Designing a minibinder against an Arthrobacter TadG-like protein

The target is a putative Flp pilus-assembly TadG-like N-terminal domain-containing protein from an unclassified Arthrobacter.

Target sequence: MLVVTVVLAVSSVYIGHKKLLSVADGAALAAADTYSIDVDSGGTTTPLPSLQDARVEESASGYLVATGAAARFDQLTVDPATGTADGRTARVVLTAVVRPPIVNFLVPDGIPIVVQADARAQLVR

Starting binder sequence: ESELIKSLIKIAAIAGGSPIAVSAVEIVQELLEIDDEKRRLRREYLAEAESREEREEAIRRLSKIMKALDRIEFELLRRLVEIAREAAEEEQ

A model of the two together, with the target as the first chain:
Amino acid sequence: MLVVTVVLAVSSVYIGHKKLLSVADGAALAAADTYSIDVDSGGTTTPLPSLQDARVEESASGYLVATGAAARFDQLTVDPATGTADGRTARVVLTAVVRPPIVNFLVPDGIPIVVQADARAQLVR
Amino acid sequence: ESELIKSLIKIAAIAGGSPIAVSAVEIVQELLEIDDEKRRLRREYLAEAESREEREEAIRRLSKIMKALDRIEFELLRRLVEIAREAAEEEQ
């Protein structure tokens, strides 16, 4: 009946959101590993990791390709908000559309989702 | 966030506002809030730690809070499965 269909559709949207967030977490961790060391930071002997917007986006996109994430989601996109605000935390923002089979005939454009994941660059030495 | 919730409400309206469908939406809303809370806490606790001692303390406190949230999440997921079962039994 229609109620079962609706309950399954609502559950499927949550599952899709959680799966996309898991992908974003992986991408953020991978992007945090692209840091560079700022050796000119005031002449101190304690270098700080430094991330760059373009490298975070590039790494996140590469992660999506390497893991085949685009095949698991419709319209998977790395949002332009991806990058780093402070040079130390990688921020990955992904967008996609979830189309549960049950809802496709009722919501043919699908259900858009946006997730954000953060990972802090750390000097592990 | 709010756009996803609006979509869920539209989906529940297809079932005519059935109490079962509304309960499923409410549970998913709580699950999404838990996900947001976990990410917010992780960001806040670790971003403000400036020393090794502060980071270790933040990790310990974060671990305790995450375990509590994981238990709530697990309970909500169990309820969602039961709601789906109840809906399926009514259909038969």

Every structure and effect described here comes from a computed prediction of the interface, not from measurement.

Q: In the binder's first helix, A15 rests against target V3 and V6. In its second, A24 touches target V7, and L32 meets target Y14 and H17. What happens with A15→V, A24→R and L32→I?

A: The design ranks far worse, with no reliable binding pose, and is dropped. Enlarging either alanine may crowd the target's valines, but the three effects cannot be separated.

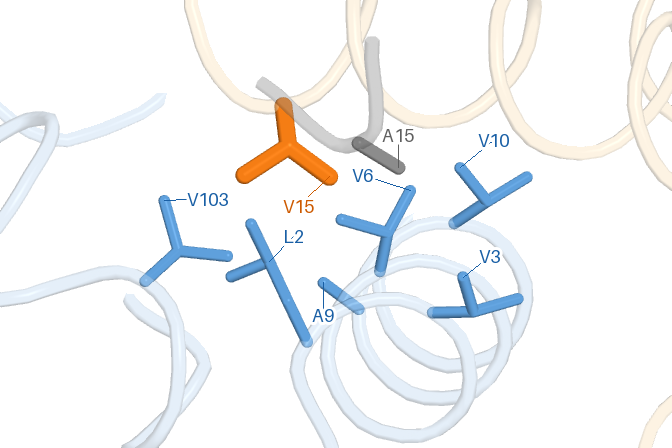
A15→V overlaid on the parent pose near target V3 and V6, with the old side chain gray, the new one orange and target residues blue. These views use one predicted model apiece and draw its polar contacts as dashes; some don't hold up in repeat predictions, and the text doesn't count them.

Q: Binder I14 lies against target L2, V6 and L106, A24 touches target V7, and E90 has no lasting contact. How do I14→Y, A24→S and E90→L fare?

A: Computed binding goes up, and this design becomes the parent sequence. Binder Y14 gives up V6 but keeps L2 and L106 and reaches target V103 and F105. S24 still touches V7, and L90 stays off the target. An aromatic ring covering more hydrophobic surface is a plausible cause, though no mutation is tested alone.

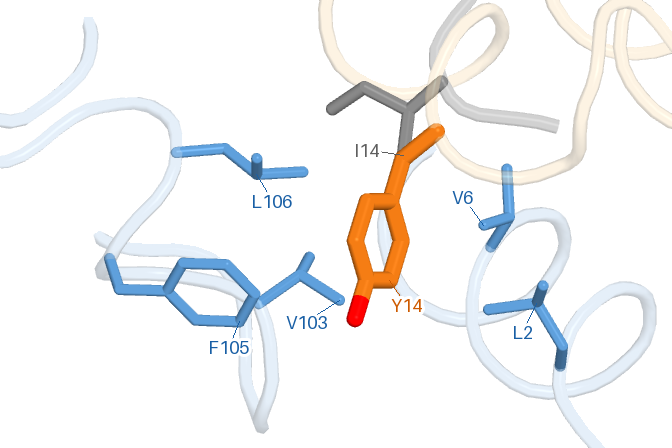
I14→Y among target L2, V6, V103, F105 and L106.

Q: Binder S7 touches target I111, the loop residue S18 touches target V3, and A21 grazes target V6 and V7. What follows from S7→F, S18→P and A21→L?

A: The combination is predicted to be strongly deleterious and gives no dependable pose, so the parent stays. The larger side chains may not fit, or proline may distort the loop between the first two helices.

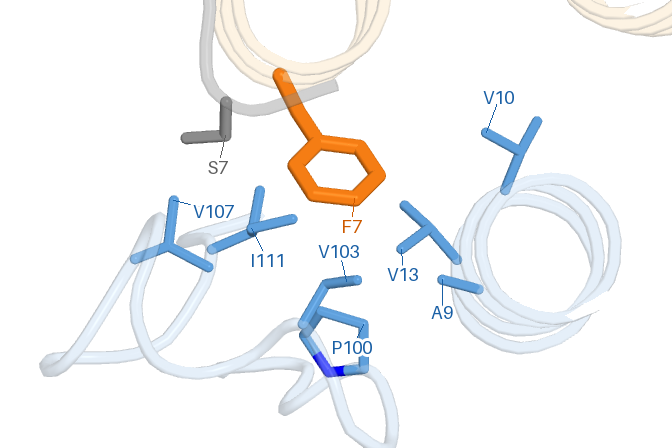
S7→F near target A9, V10, V13 and I111.

Q: E1, at the binder's N-terminus, makes no persistent contact with the target. What does E1→P do?

A: It is predicted to be neutral and is not kept. Proline makes no lasting contact either, and a chain end probably accommodates its restricted backbone easily.

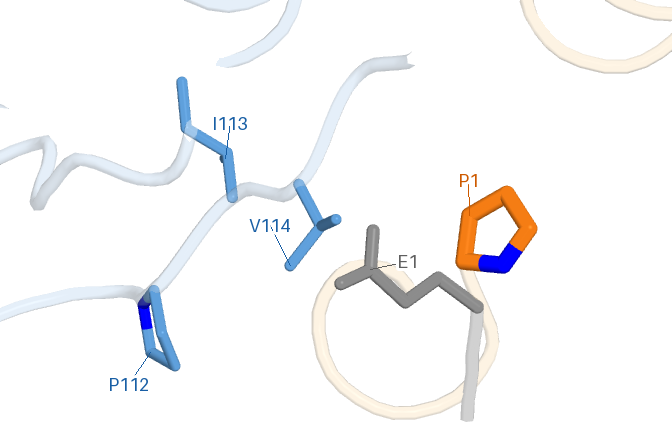
E1→P with target P112, I113 and V114.

Q: Binder Y14 lies against target L2, V103, F105 and L106. What is the effect of removing its hydroxyl with Y14→F?

A: The design ranks about the same, and tyrosine stays. Phenylalanine keeps the same partners, suggesting that the hydroxyl contributes little. Elsewhere, binder L4 loses target I113 and binder R43 loses its salt bridge to target D118, with no evident cost.

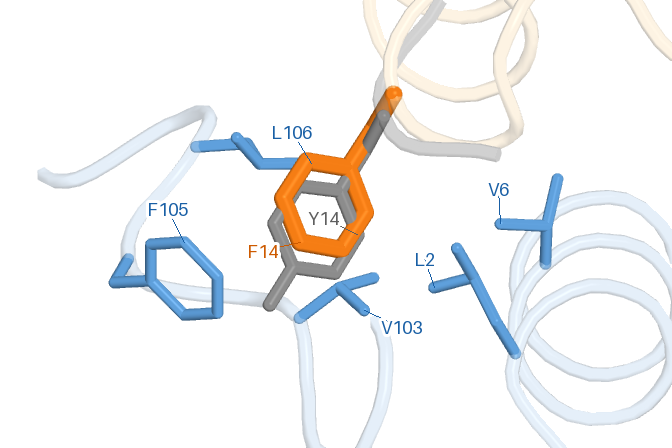
Y14→F beside target L2, V103, F105 and L106.

Q: Binder V28, in the second helix, sits against target V10 and Y14. How does the larger side chain of V28→F fare?

A: Computed binding falls sharply, and the mutation is discarded. F28 adds target V13, but the surrounding contacts shift: binder S24 loses target V7, binder V25 loses target V10, and binder A15 trades target V6 for L2. The ring probably pushes the helices out of their close fit, so touching more residues need not help.

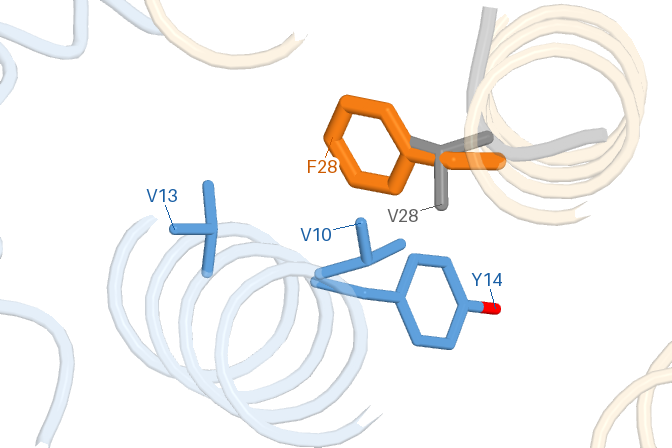
V28→F with target V10, V13 and Y14.

Q: Binder L8, in the first helix, contacts target V10 and V13. What about L8→K?

A: This is expected to reduce affinity greatly, and the parent stands. No trustworthy pose emerges. The likely reason is that lysine brings a charge against valines, which offer nothing to compensate for its lost hydration.

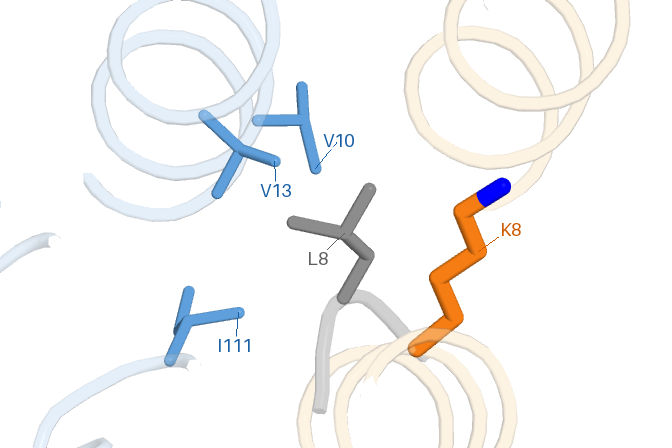
L8→K near target V10, V13 and I111.

Q: Binder A88, late in the third helix, only brushes target V4. What comes of A88→L?

A: The predicted effect is neutral, so alanine remains. Leucine does settle against V4, but this contact at the edge of the interface seems to add little.

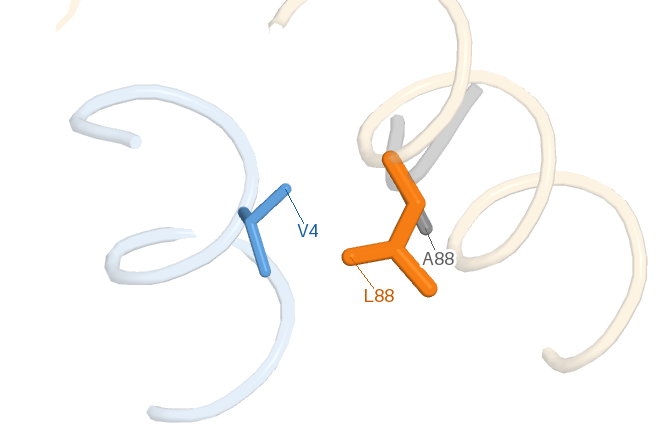
A88→L beside target V4.

Q: Binder L31 leans on target Y14. What happens with its isomer, in L31→I?

A: The mutation is computed to be strongly unfavorable and is left behind. I31 still touches target Y14, and binder L77 now does too, so the contacts do not explain the drop. Isoleucine branches closer to the backbone, which might disturb packing within the binder.

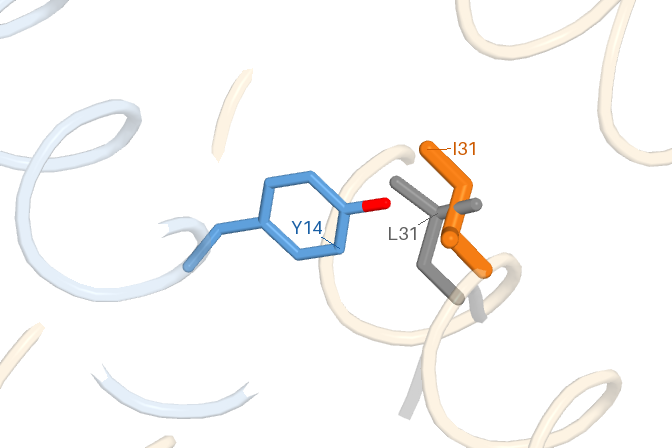
L31→I beside target Y14.

Q: Binder A15 touches target V3 and V6, and I83 touches target V7. Binder E91 lies against the target's N-terminus, hydrogen bonding to the backbone from M1 to V4. How do A15→V, I83→W and E91→I fare?

A: The design ranks far worse, cannot be placed reliably on the target, and is dropped. Isoleucine cannot form glutamate's side-chain hydrogen bonds, and the other mutations add bulk. Both designs containing A15→V do badly, though neither isolates it.

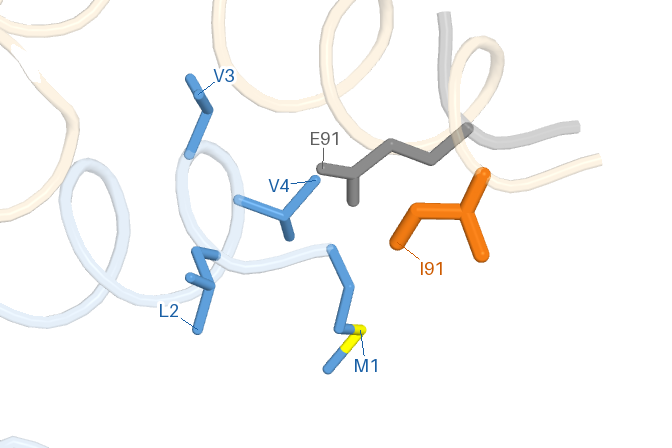
E91→I with target M1, L2, V3 and V4.

Q: Binder L4 contacts target V13 and I113, K10 grazes target L106, and E91 bonds to the target's N-terminal backbone. What do L4→F, K10→R and E91→Q do?

A: Computed binding goes down, leaving the parent in place. F4 adds target I111 and R10 hydrogen bonds to the backbone of target L106, but Q91 keeps a backbone bond only to M1. A negative charge suits the exposed NH groups at the start of a helix, so losing it may outweigh the additions.

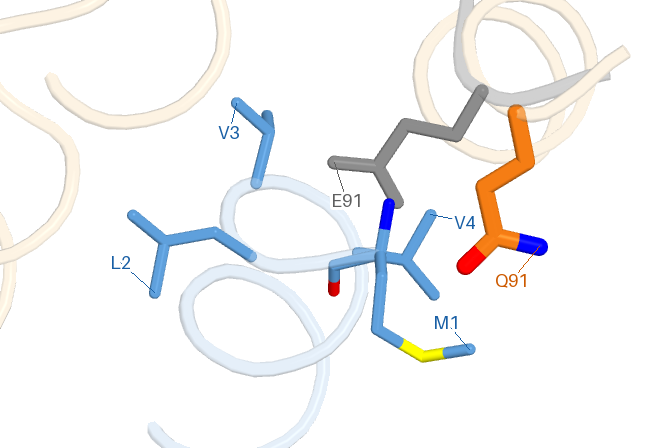
E91→Q with target M1, L2, V3 and V4.

Q: Binder I20 touches target V3, E73 forms a salt bridge with target K18, and E91 caps the target's N-terminus. What results from I20→W, E73→D and E91→V?

A: They are predicted to be strongly deleterious together, and none is kept. W20 still touches V3, but the shorter D73 no longer reaches K18, and V91 merely rests against M1 without hydrogen bonds. Either polar loss could contribute, as could the bulk of tryptophan.

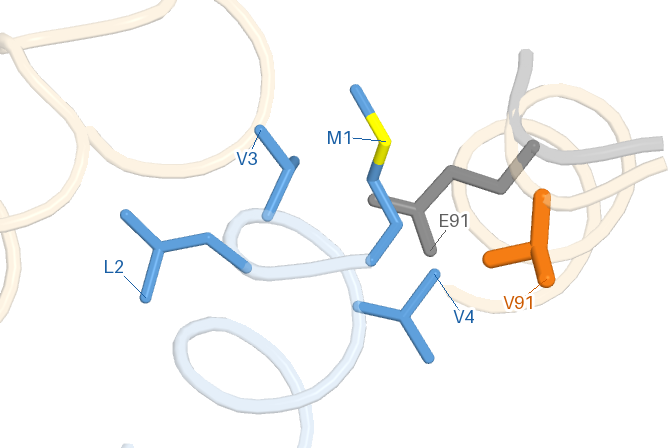
E91→V with target M1, L2, V3 and V4.

Q: Binder S18, in the loop after the first helix, touches target V3. What does S18→H do on its own?

A: It is expected to enhance affinity and joins the parent sequence. H18 has the same partner, V3, so no new contact accounts for the gain. Its ring may cover the valine more fully or favor a suitable loop shape.

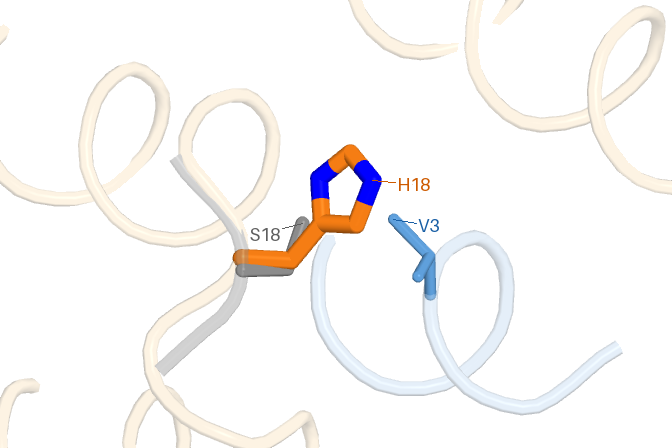
S18→H beside target V3.

Q: Binder I83, in the third helix, meets target V7. What happens when I83→V shortens it?

A: Computed binding hardly moves, and isoleucine is retained. Valine still reaches V7, so the extra carbon appears dispensable.

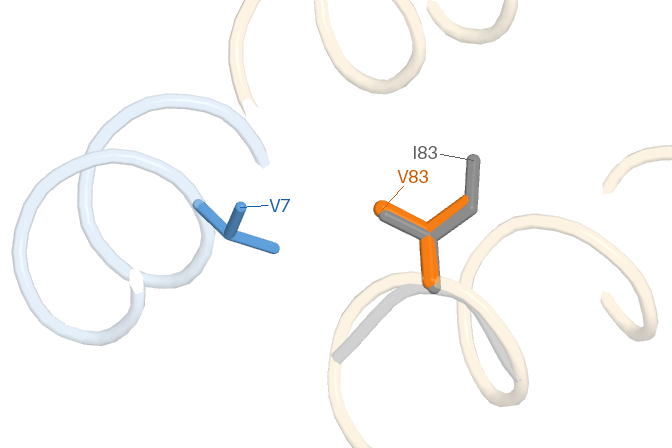
I83→V beside target V7.

Q: Binder E48, in the second helix, has no regular partner on the target. How does E48→D fare?

A: The design ranks level with the parent and is not adopted. D48 keeps the charge and also stays clear of the target. Elsewhere, binder K10 gains a hydrogen bond to the backbone of target L106, without apparent benefit.

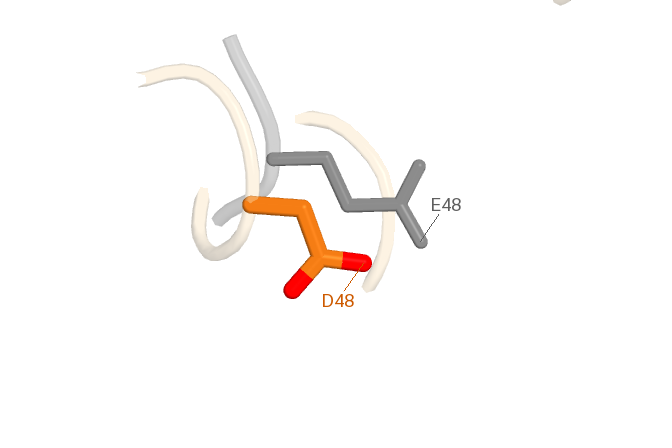
E48→D, with no target residue close enough to be drawn.

Q: Binder Y14 covers target L2, V103, F105 and L106. Binder D35 hydrogen bonds to target Y14, pairs with target K18 and touches target L21, while E91 bonds to the backbone of target M1 and L2. What follows from Y14→M, D35→E and E91→S?

A: The set is computed to be unfavorable, so the parent holds. M14 touches only target L106 and V107, E35 keeps just the salt bridge, and S91 scarcely reaches M1 and V4. Binder R39 gains a salt bridge to target D25, but the losses at the mutated sites probably matter more. Their individual shares are unknown.

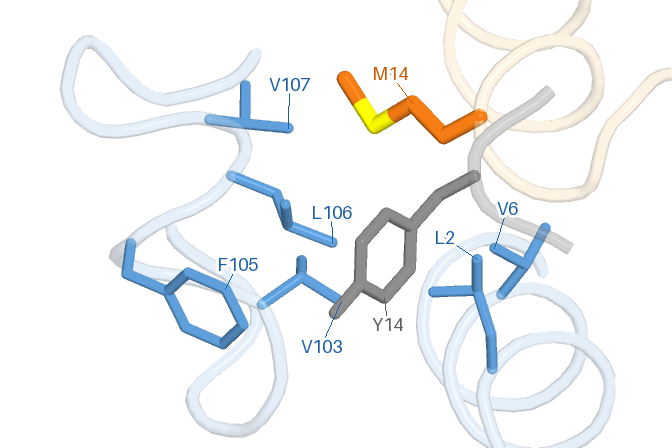
Y14→M among target L2, V103, F105, L106 and V107.

Q: Binder A21, early in the second helix, lightly contacts target V3, V6 and V7. What is the effect of A21→Y?

A: Computed binding drops steeply, no convincing pose is found, and alanine stays. The earlier design containing A21→L also lacks a reliable pose, which suggests that this position has little room despite its light contacts.

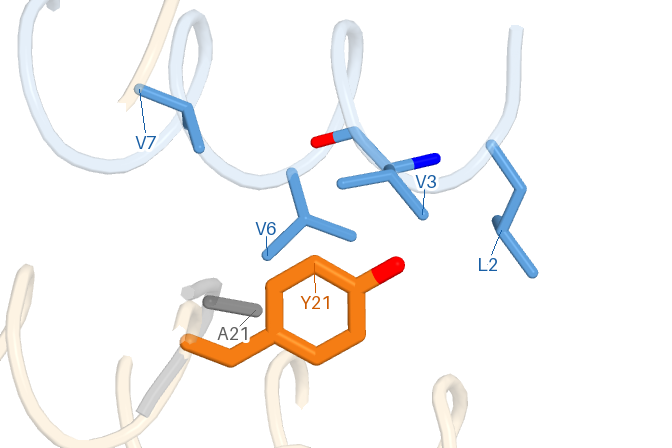
A21→Y near target L2, V3, V6 and V7.

Q: Binder K10 grazes target L106, Y14 covers target L2, V103, F105 and L106, and H18 touches target V3. How do K10→E, Y14→F and H18→S fare?

A: The design ranks worse and is not carried forward. E10 has no lasting contact, F14 misses V103, and S18 still touches V3. Y14→F alone is neutral in an earlier parent, whereas H18→S undoes a predicted gain. The reversal is therefore a likely contributor, though the charge swap may also matter.

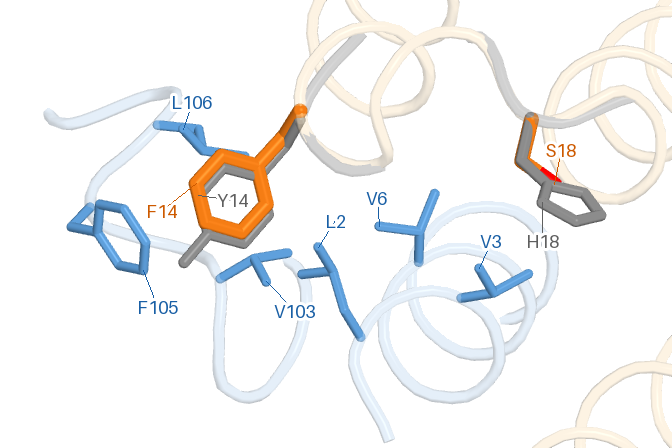
Y14→F and H18→S with target L2, V3, V6, V103, F105 and L106.

The best design carries I14→Y, A24→S, E90→L and S18→H. It ranks far better than the starting binder, and its interface is predicted with confidence.

Final binder sequence: ESELIKSLIKIAAYAGGHPIAVSSVEIVQELLEIDDEKRRLRREYLAEAESREEREEAIRRLSKIMKALDRIEFELLRRLVEIAREAAELEQ

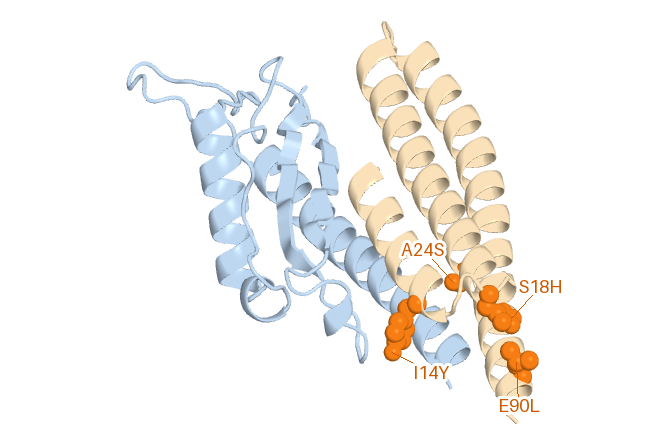
The final complex, with the target pale blue, the binder pale orange and the side chains that differ from the start as orange spheres.

For this target, the predictions favor a close, largely hydrophobic fit along its N-terminal helix. Binder L8, I11, A15, I20, V25, V28 and I83 cover the valines from V3 to V13, while L31 and L32 meet target Y14. At binder position 14, the models favor an aromatic ring against target L2, V103, F105 and L106, with tyrosine and phenylalanine about equal. At position 18, they prefer histidine to serine beside target V3.

Acidic side chains supply the main polar contacts: binder D35 and E73 pair with target K18, and E91 caps the target's N-terminal backbone. Every design that replaces one of them ranks worse, although always alongside other mutations.

The predictions argue against a charge at binder position 8, large side chains at 21 and 28, isoleucine at 31 and, less certainly, anything larger than alanine at 15. They are indifferent to the single mutations tried at positions 1, 48, 83 and 88.